Q: What chemical problem does this site pose?

A: The target, an ArsR family DNA-binding transcriptional regulator from Pseudomonadota, offers a mostly helical surface where greasy side chains lie beside arginines and other polar groups. A binder has to cover the hydrocarbon while leaving those polar groups with partners or access to water. All structures and effects on binding described here come from computation, not from experiment.

Q: These are the sequences.

Target: MTLENASRSLAALGNPVRLSIFRLLVQAGTAGLNVGDIQRHMEIPASTLSHHLSNLAQAGLVQQTRQGREIICTAEFKRMRDTVDFLTAECCQGVALRDKAS

Starting binder: SEELEEEMREVQALLQFYRDRINALLDQIEEDPDNPEIKEKFLDALDAFLELMAMLIEIAAAIEEEEEQQ

Folding the sequences together gives this model.
């Protein structure tokens, strides 16, 4: 896990639409949802959804699997665990706070 | 200031708490993947973690500005 990858995951979830998509896929579980099912729940244009799913996939938060002519989306939890662990290791070592000498 | 440094420590402690809670909930999801209550608790903890990260960034910026004024 790198700082860039952790920052990308954090930034991806900072968008309300992407957070809502991620929430939906977490609730859908390991079966996931195809893009049409996601679009029906989110009620957004197909091109907008495709952009957000690509961003989430590049951030490692959504896995897209081709099954025939469909793409099935699932939430990816491996990146989530690594992301929160990495971010708290950086913040909670107190390096920035301990460098406050005058 | 000491106030900003105390706020930083409090946010860091809460971040560690929610990191541990998120990891515990992810373990529970792995054991019971179709449990909607566990998934909702995970998403609530994630929301709290993200808000705390935003607070941490703001506090760190405020501390840096104080140090530049010395």
């Amino acid at each position: 896990m790198t700082l860039e990858n952790a920052s990308r995951s954090l930034a991806a979830l900072g968008n309300p639409v992407r957070l809502s998509i991620f929430r939906l896929l977490v609730q859908a579980g390991t079966a996931g949802l195809n893009v049409g099912d996601i679009q029906r729940h989110m009620e957004i244009p197909a091109s907008t959804l495709s952009h957000h799913l690509s961003n989430l996939a590049q951030a490692g938060l959504v896995q897209q699997t081709r099954q025939g002519r469909e793409i099935i989306c699932t939430a990816e939890f491996k990146r989530m665990r690594d992301t929160v662990d990495f971010l708290t290791a950086e913040c909670c070592q107190g390096v920035a706070l301990r460098d406050k000498a005058s | 200031s000491e106030e900003l440094e105390e706020e930083m420590r409090e946010v860091q402690a809460l971040l560690q708490f929610y990191r541990d809670r998120i990891n515990a909930l992810l373990d529970q999801i792995e054991e019971d993947p179709d449990n909607p209550e566990i998934k909702e608790k995970f998403l609530d903890a994630l929301d709290a973690f993200l808000e705390l990260m935003a607070m941490l960034i703001e506090i760190a910026a405020a501390i840096e500005e104080e140090e530049e004024q010395q």

Each variant is built from the incumbent, the best design so far, and compared with it. What happens when the binder's Leu43 goes to Phe and Leu46 to Met?

A: The pair is predicted to be strongly deleterious. In the starting binder's second helix, Leu43 lies against target Arg23, Val26 and Gln27, and Leu46 against target Phe22 and Met80. The variant has no reliable docked position. A bulky ring or a longer, flexible chain may fit poorly here, but neither can be blamed alone.

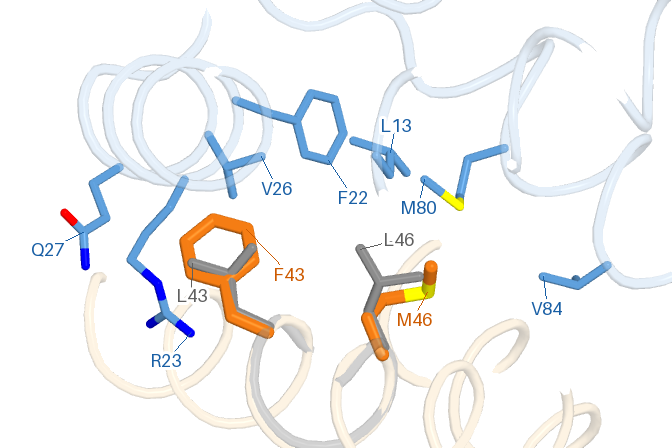
Leu43 to Phe and Leu46 to Met, overlaid on the earlier pose near target Phe22, Arg23, Val26 and Met80, with old side chains gray, new ones orange and target residues blue. These views use one predicted model apiece and draw its polar contacts as dashes; a bond that most other predictions lack is treated as absent in the text.

Q: What about Asp27 to Gly with Lys39 to Asp?

A: This is a far poorer predicted binder. Binder Asp27, in the first helix, gives up its salt bridge to target Arg81. Position 39, in the second, still touches target Val26 but loses its hydrogen bond to the Gln27 backbone. The lost charge pair, glycine's tendency to loosen helices and a carboxylate beside a greasy valine could all contribute.

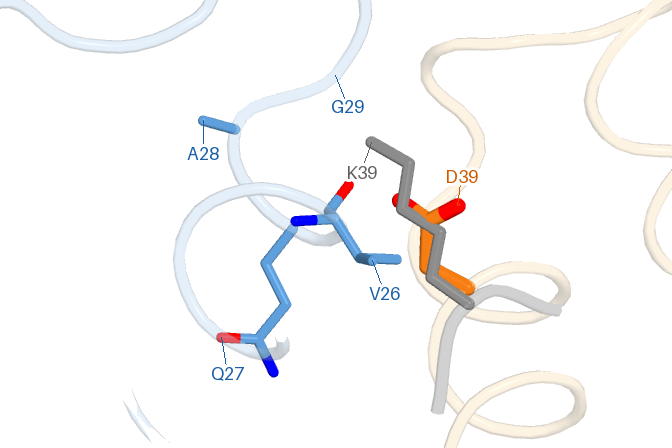
Lys39 to Asp, beside target Val26 and Gln27.

Q: And Gln12 to Leu with Leu26 to Val?

A: These are predicted to be neutral, so the starting design stays. Leucine at binder position 12 still touches target Cys91, but loses the hydrogen bond to its backbone and the contact with Cys92. The smaller Val26 of the binder still reaches target Phe77 and Arg81. A new salt bridge from binder Glu30 to Arg81 may offset some losses.

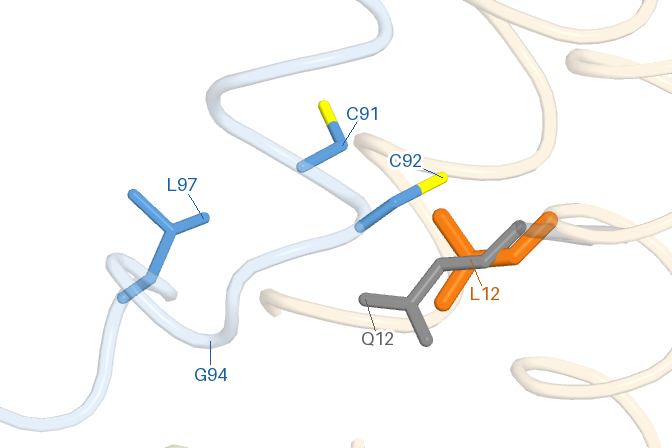
Gln12 to Leu, near target Cys91 and Cys92.

Q: What does Leu46 to Pro do?

A: It is expected to reduce affinity sharply. The binder's leucine sat against target Phe22 and Met80, and with proline no dependable complex emerges. Proline lacks the backbone hydrogen a helix needs, so the damage may involve the binder's fold as well as its packing.

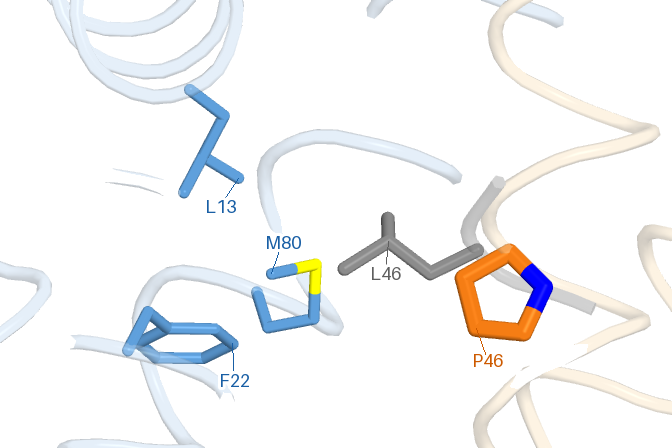
Leu46 to Pro, superimposed on the earlier pose by target Leu13, Phe22 and Met80.

Q: How about Glu2 to Tyr with Phe42 to Lys?

A: The modelled interaction gets much weaker. Binder Glu2 had no persistent contact, whereas Phe42 nestled among target Phe22, Val26, Phe77 and Met80. The variant's placement is uncertain. Putting a charge into that oily cluster is the likelier cause, though the swaps are not separated.

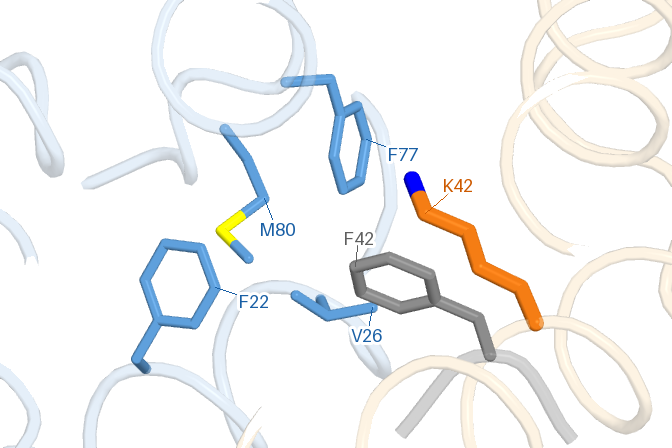
Phe42 to Lys, among target Phe22, Val26, Phe77 and Met80.

Q: What comes of Gln16 to Val with Lys39 to Leu?

A: The pair is predicted to be beneficial, and this variant becomes the incumbent. Binder Val16 touches target Cys92, as the glutamine did. Leu39 gives up lysine's hydrogen bond to target Gln27 but keeps contact with Val26, a natural partner for hydrocarbon. In the binder's loop, Asp34 gains hydrogen bonds to target Thr30. Either swap could be responsible.

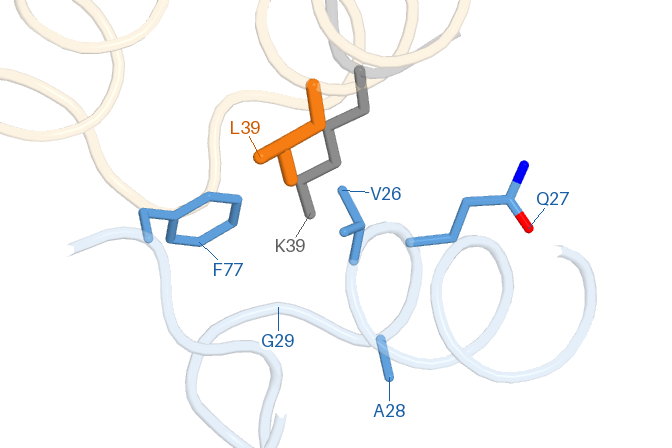
Lys39 to Leu, near target Val26, Gln27 and Phe77.

Q: What if Asn23 goes to Asp?

A: Predicted affinity holds level, and the incumbent stays. The binder's asparagine hydrogen-bonded to target Asp85. Aspartate forms a salt bridge with target Arg81 instead, but brings its negative charge close to Asp85, so attraction and repulsion may cancel.

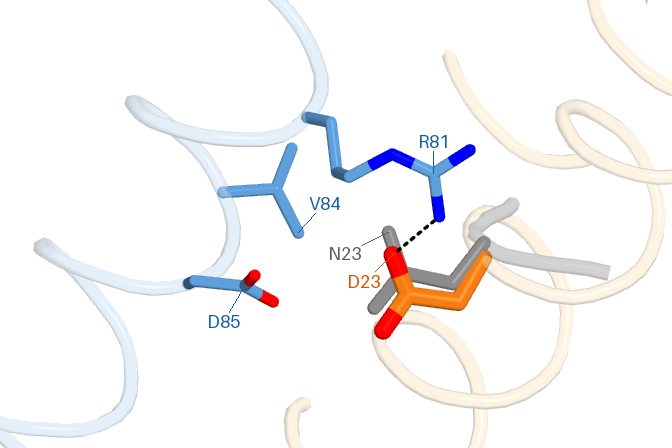
Asn23 to Asp, beside target Arg81, Val84 and Asp85.

Q: And Leu26 to Ile with Asp47 to Tyr?

A: The modelled interaction is about unchanged, and neither swap is kept. Binder Ile26 meets the same target residues as leucine: Phe77, Met80 and Arg81. Tyr47 trades a salt bridge with target Arg23 for packing against that arginine and Leu19, which may compensate.

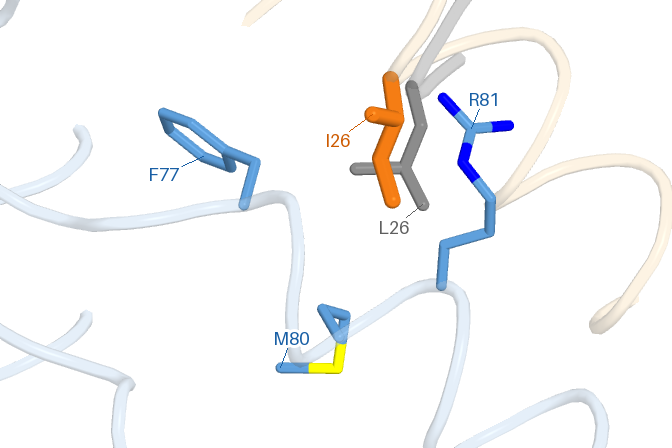
Leu26 to Ile, against target Phe77, Met80 and Arg81.

Q: How do Glu7 to Ala, Leu43 to Ala and Leu56 to Tyr fare together?

A: They give a better predicted binder, and all three are carried forward. Binder position 7 has no lasting target contact either way, and Tyr56 rests on target Cys91 as leucine did. Ala43 lets go of target Val26 and Gln27 but touches Arg23 and hydrogen-bonds to it through the backbone. Binder Asp44 gains a salt bridge to that arginine, and Leu39 reaches target Phe77. A smaller residue may let the helix settle differently, but no single swap can take the credit.

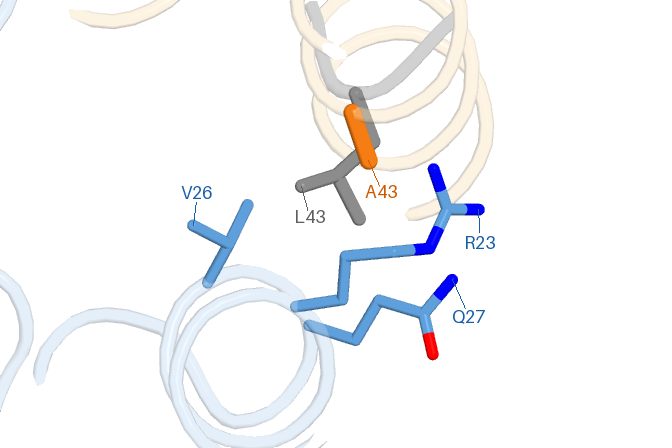
Leu43 to Ala, facing target Arg23, Val26 and Gln27.

Q: What about Phe49 to Trp?

A: This swap is expected to enhance affinity, and it joins the incumbent. The binder's phenylalanine lay against target Val84, Leu87 and Thr88. Tryptophan keeps Val84 and Leu87, extends to Leu10 and hydrogen-bonds to Thr88. The indole probably suits this spot because it combines a broader greasy face with a hydrogen-bond donor.

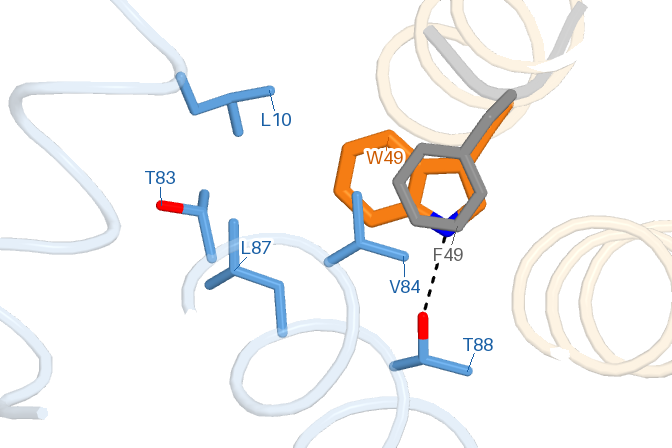
Phe49 to Trp, among target Leu10, Val84, Leu87 and Thr88.

Q: What happens when Val16 goes back to Gln?

A: The reversal is predicted to be neutral, so valine stays. In the incumbent, binder Val16 only grazes target Thr88, Cys92 and Val95, while glutamine settles against Cys92. This suggests that Leu39 mattered more in the earlier pair, although the surrounding design has since changed.

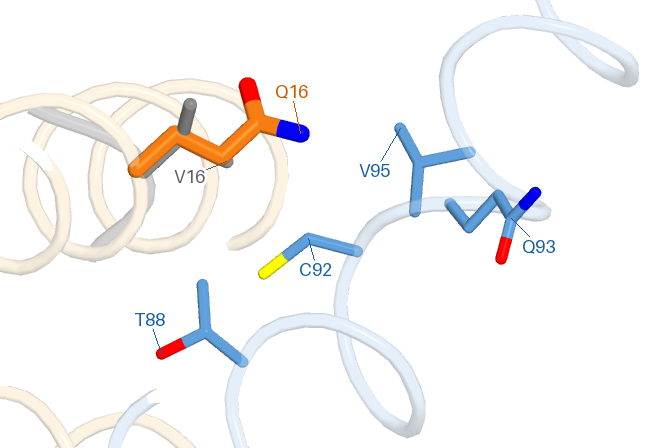
Val16 to Gln, near target Thr88, Cys92 and Val95.

Q: And Ala43 to Ser, Asp47 to Asn and Ile57 to Lys?

A: This is an equivalent predicted binder, and the incumbent stands. Binder Ser43 and Asn47 both hydrogen-bond to target Arg23, with the salt bridge from position 47 gone. Position 57 only brushes target Leu10 before and after. The arginine seems to accept uncharged polar partners here.

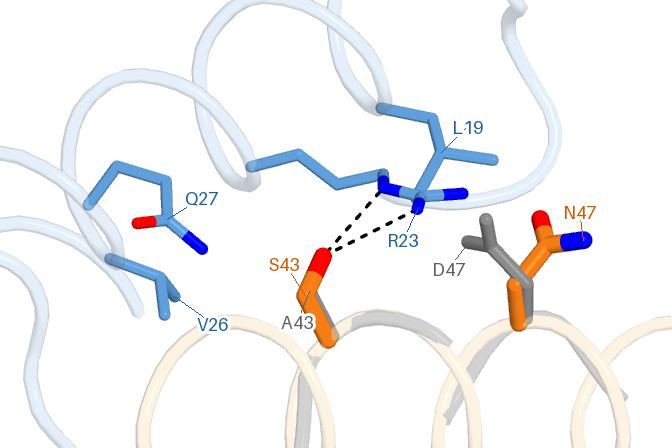
Ala43 to Ser and Asp47 to Asn, around target Leu19 and Arg23.

Q: What follows from Leu26 to Ala with Leu50 to Phe?

A: The modelled interaction gets far weaker. Binder Ala26 touches target Arg81 but no longer reaches Phe77, which valine and isoleucine both did. Phe50 adds target Leu10 and Met80 to the leucine's Leu13 and Leu19, while binder Trp49 loses Leu10. A gap at 26, crowding at 50 or both could explain it.

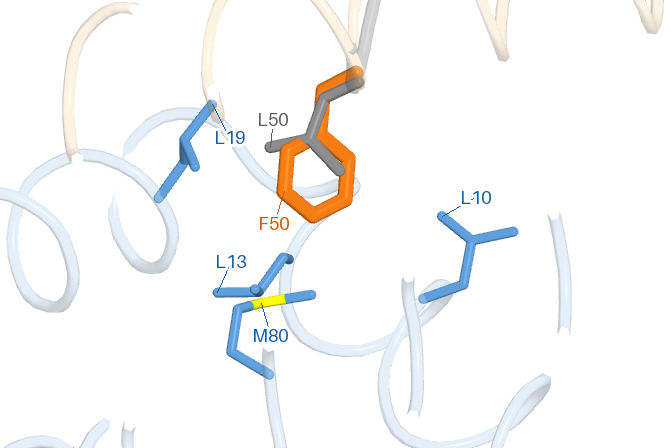
Leu50 to Phe, among target Leu10, Leu13, Leu19 and Met80.

Q: How about Pro33 to Gln, Glu40 to Asp and Ala43 to Ile?

A: Together they are predicted to be neutral, and none is retained. Gln33, in the binder's loop, makes fuller contact with target Thr30, while position 40 still just skims target Gln27. Ile43 restores packing on target Val26 and Gln27, but the backbone hydrogen bond to Arg23 disappears, as does binder Asp44's salt bridge. These changes may balance.

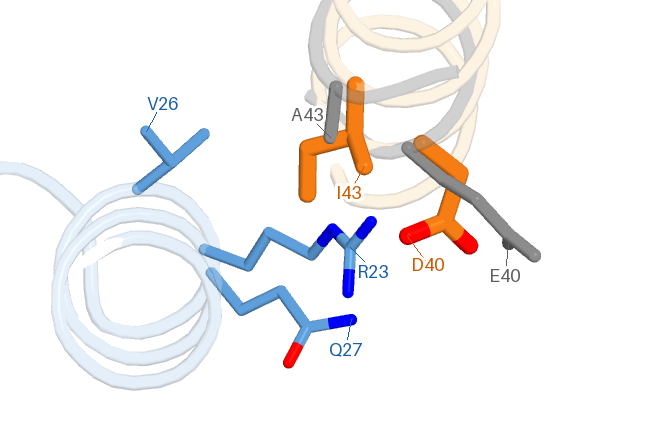
Ala43 to Ile and Glu40 to Asp, near target Arg23, Val26 and Gln27.

Q: What does Asn23 to Ser do?

A: Expected affinity is much the same, so asparagine remains. In the incumbent, binder Asn23 hydrogen-bonds to both target Arg81 and Asp85. Serine keeps only Arg81, suggesting that the bond to Asp85 is dispensable.

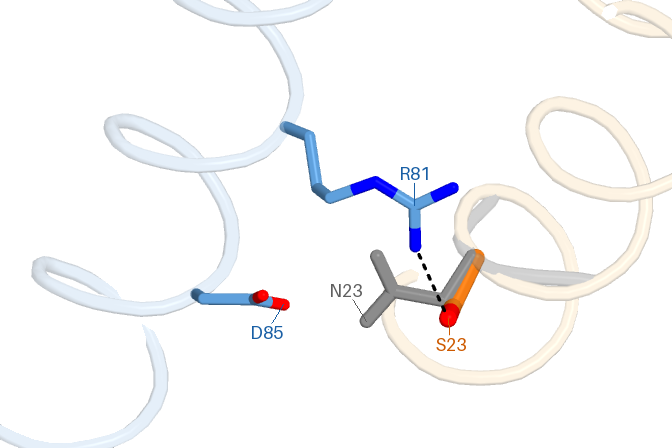
Asn23 to Ser, beside target Arg81 and Asp85.

Q: And Ile22 to Pro?

A: This swap is predicted to be highly deleterious. Binder Ile22 lay against target Val84, whereas proline holds no lasting contact. Binder Trp49 also loses target Leu10, and Leu50 loses target Leu19. Such distant changes suggest that proline distorts the first helix and disturbs how the second sits.

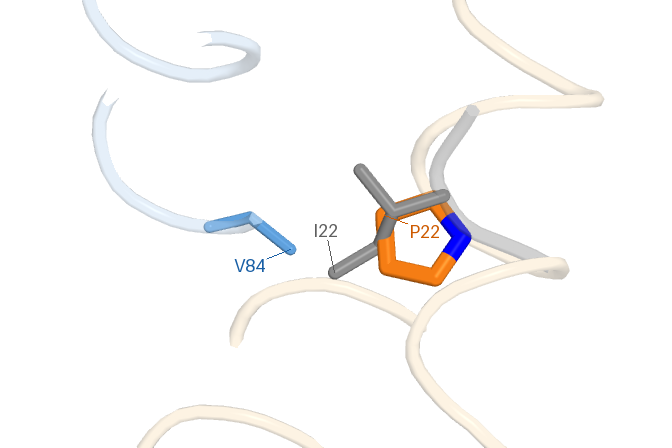
Ile22 to Pro, next to target Val84.

Q: What about Glu40 to Gln?

A: The modelled interaction is essentially unaltered, and the incumbent is kept. The binder's glutamate hardly meets target Gln27, while glutamine hydrogen-bonds to it. That bond may merely replace one to water.

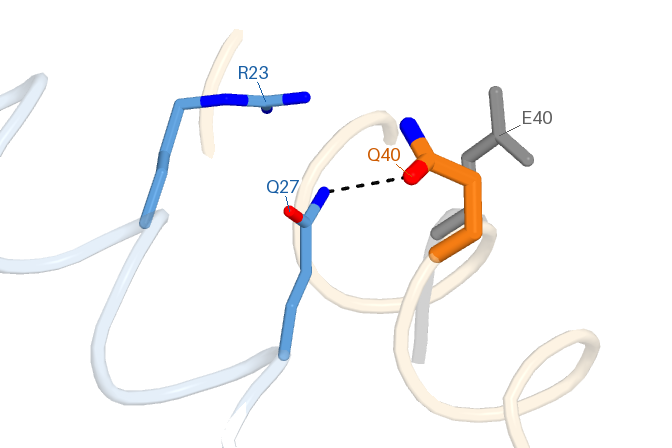
Glu40 to Gln, near target Arg23 and Gln27.

Q: Which design is best overall?

A: It is the incumbent carrying Glu7 to Ala, Gln16 to Val, Lys39 to Leu, Leu43 to Ala, Phe49 to Trp and Leu56 to Tyr. It is a far better predicted binder than the start, with a confidently modelled interface.

Final binder: SEELEEAMREVQALLVFYRDRINALLDQIEEDPDNPEILEKFADALDAWLELMAMYIEIAAAIEEEEEQQ

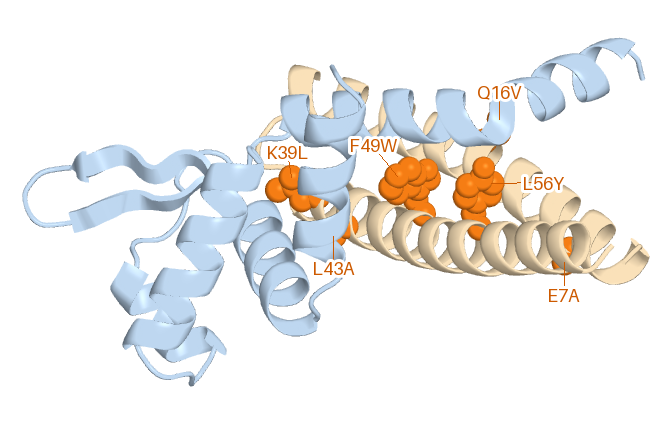
The whole final complex, with the target pale blue, the binder pale orange and side chains that differ from the start as orange spheres.

Q: What does this target want from a binder?

A: The predictions favor a hydrophobic core on intact helices. Binder Phe42 and Leu46 cover the patch around target Met80, Leu50 meets target Leu13 and Leu19, and Ile22 meets target Val84. Position 26 appears to need an aliphatic side chain large enough to reach target Phe77, and leucine suits position 39 beside target Val26. The clearest single gain is tryptophan at 49, which spans greasy residues and hydrogen-bonds to target Thr88.

Around that core, the predictions favor polar partners for the arginines, with binder Asn23 and Asp27 at target Arg81, and Asp44 and Asp47 by an alanine at 43 at target Arg23. Binder positions 16, 23, 40, 43 and 47 each accept some variety.

They disfavor proline at 22 or 46. Less certainly, since these swaps came in pairs, they warn against lysine at 42, glycine at 27, aspartate at 39, alanine at 26, methionine at 46 and phenylalanine at 43 or 50.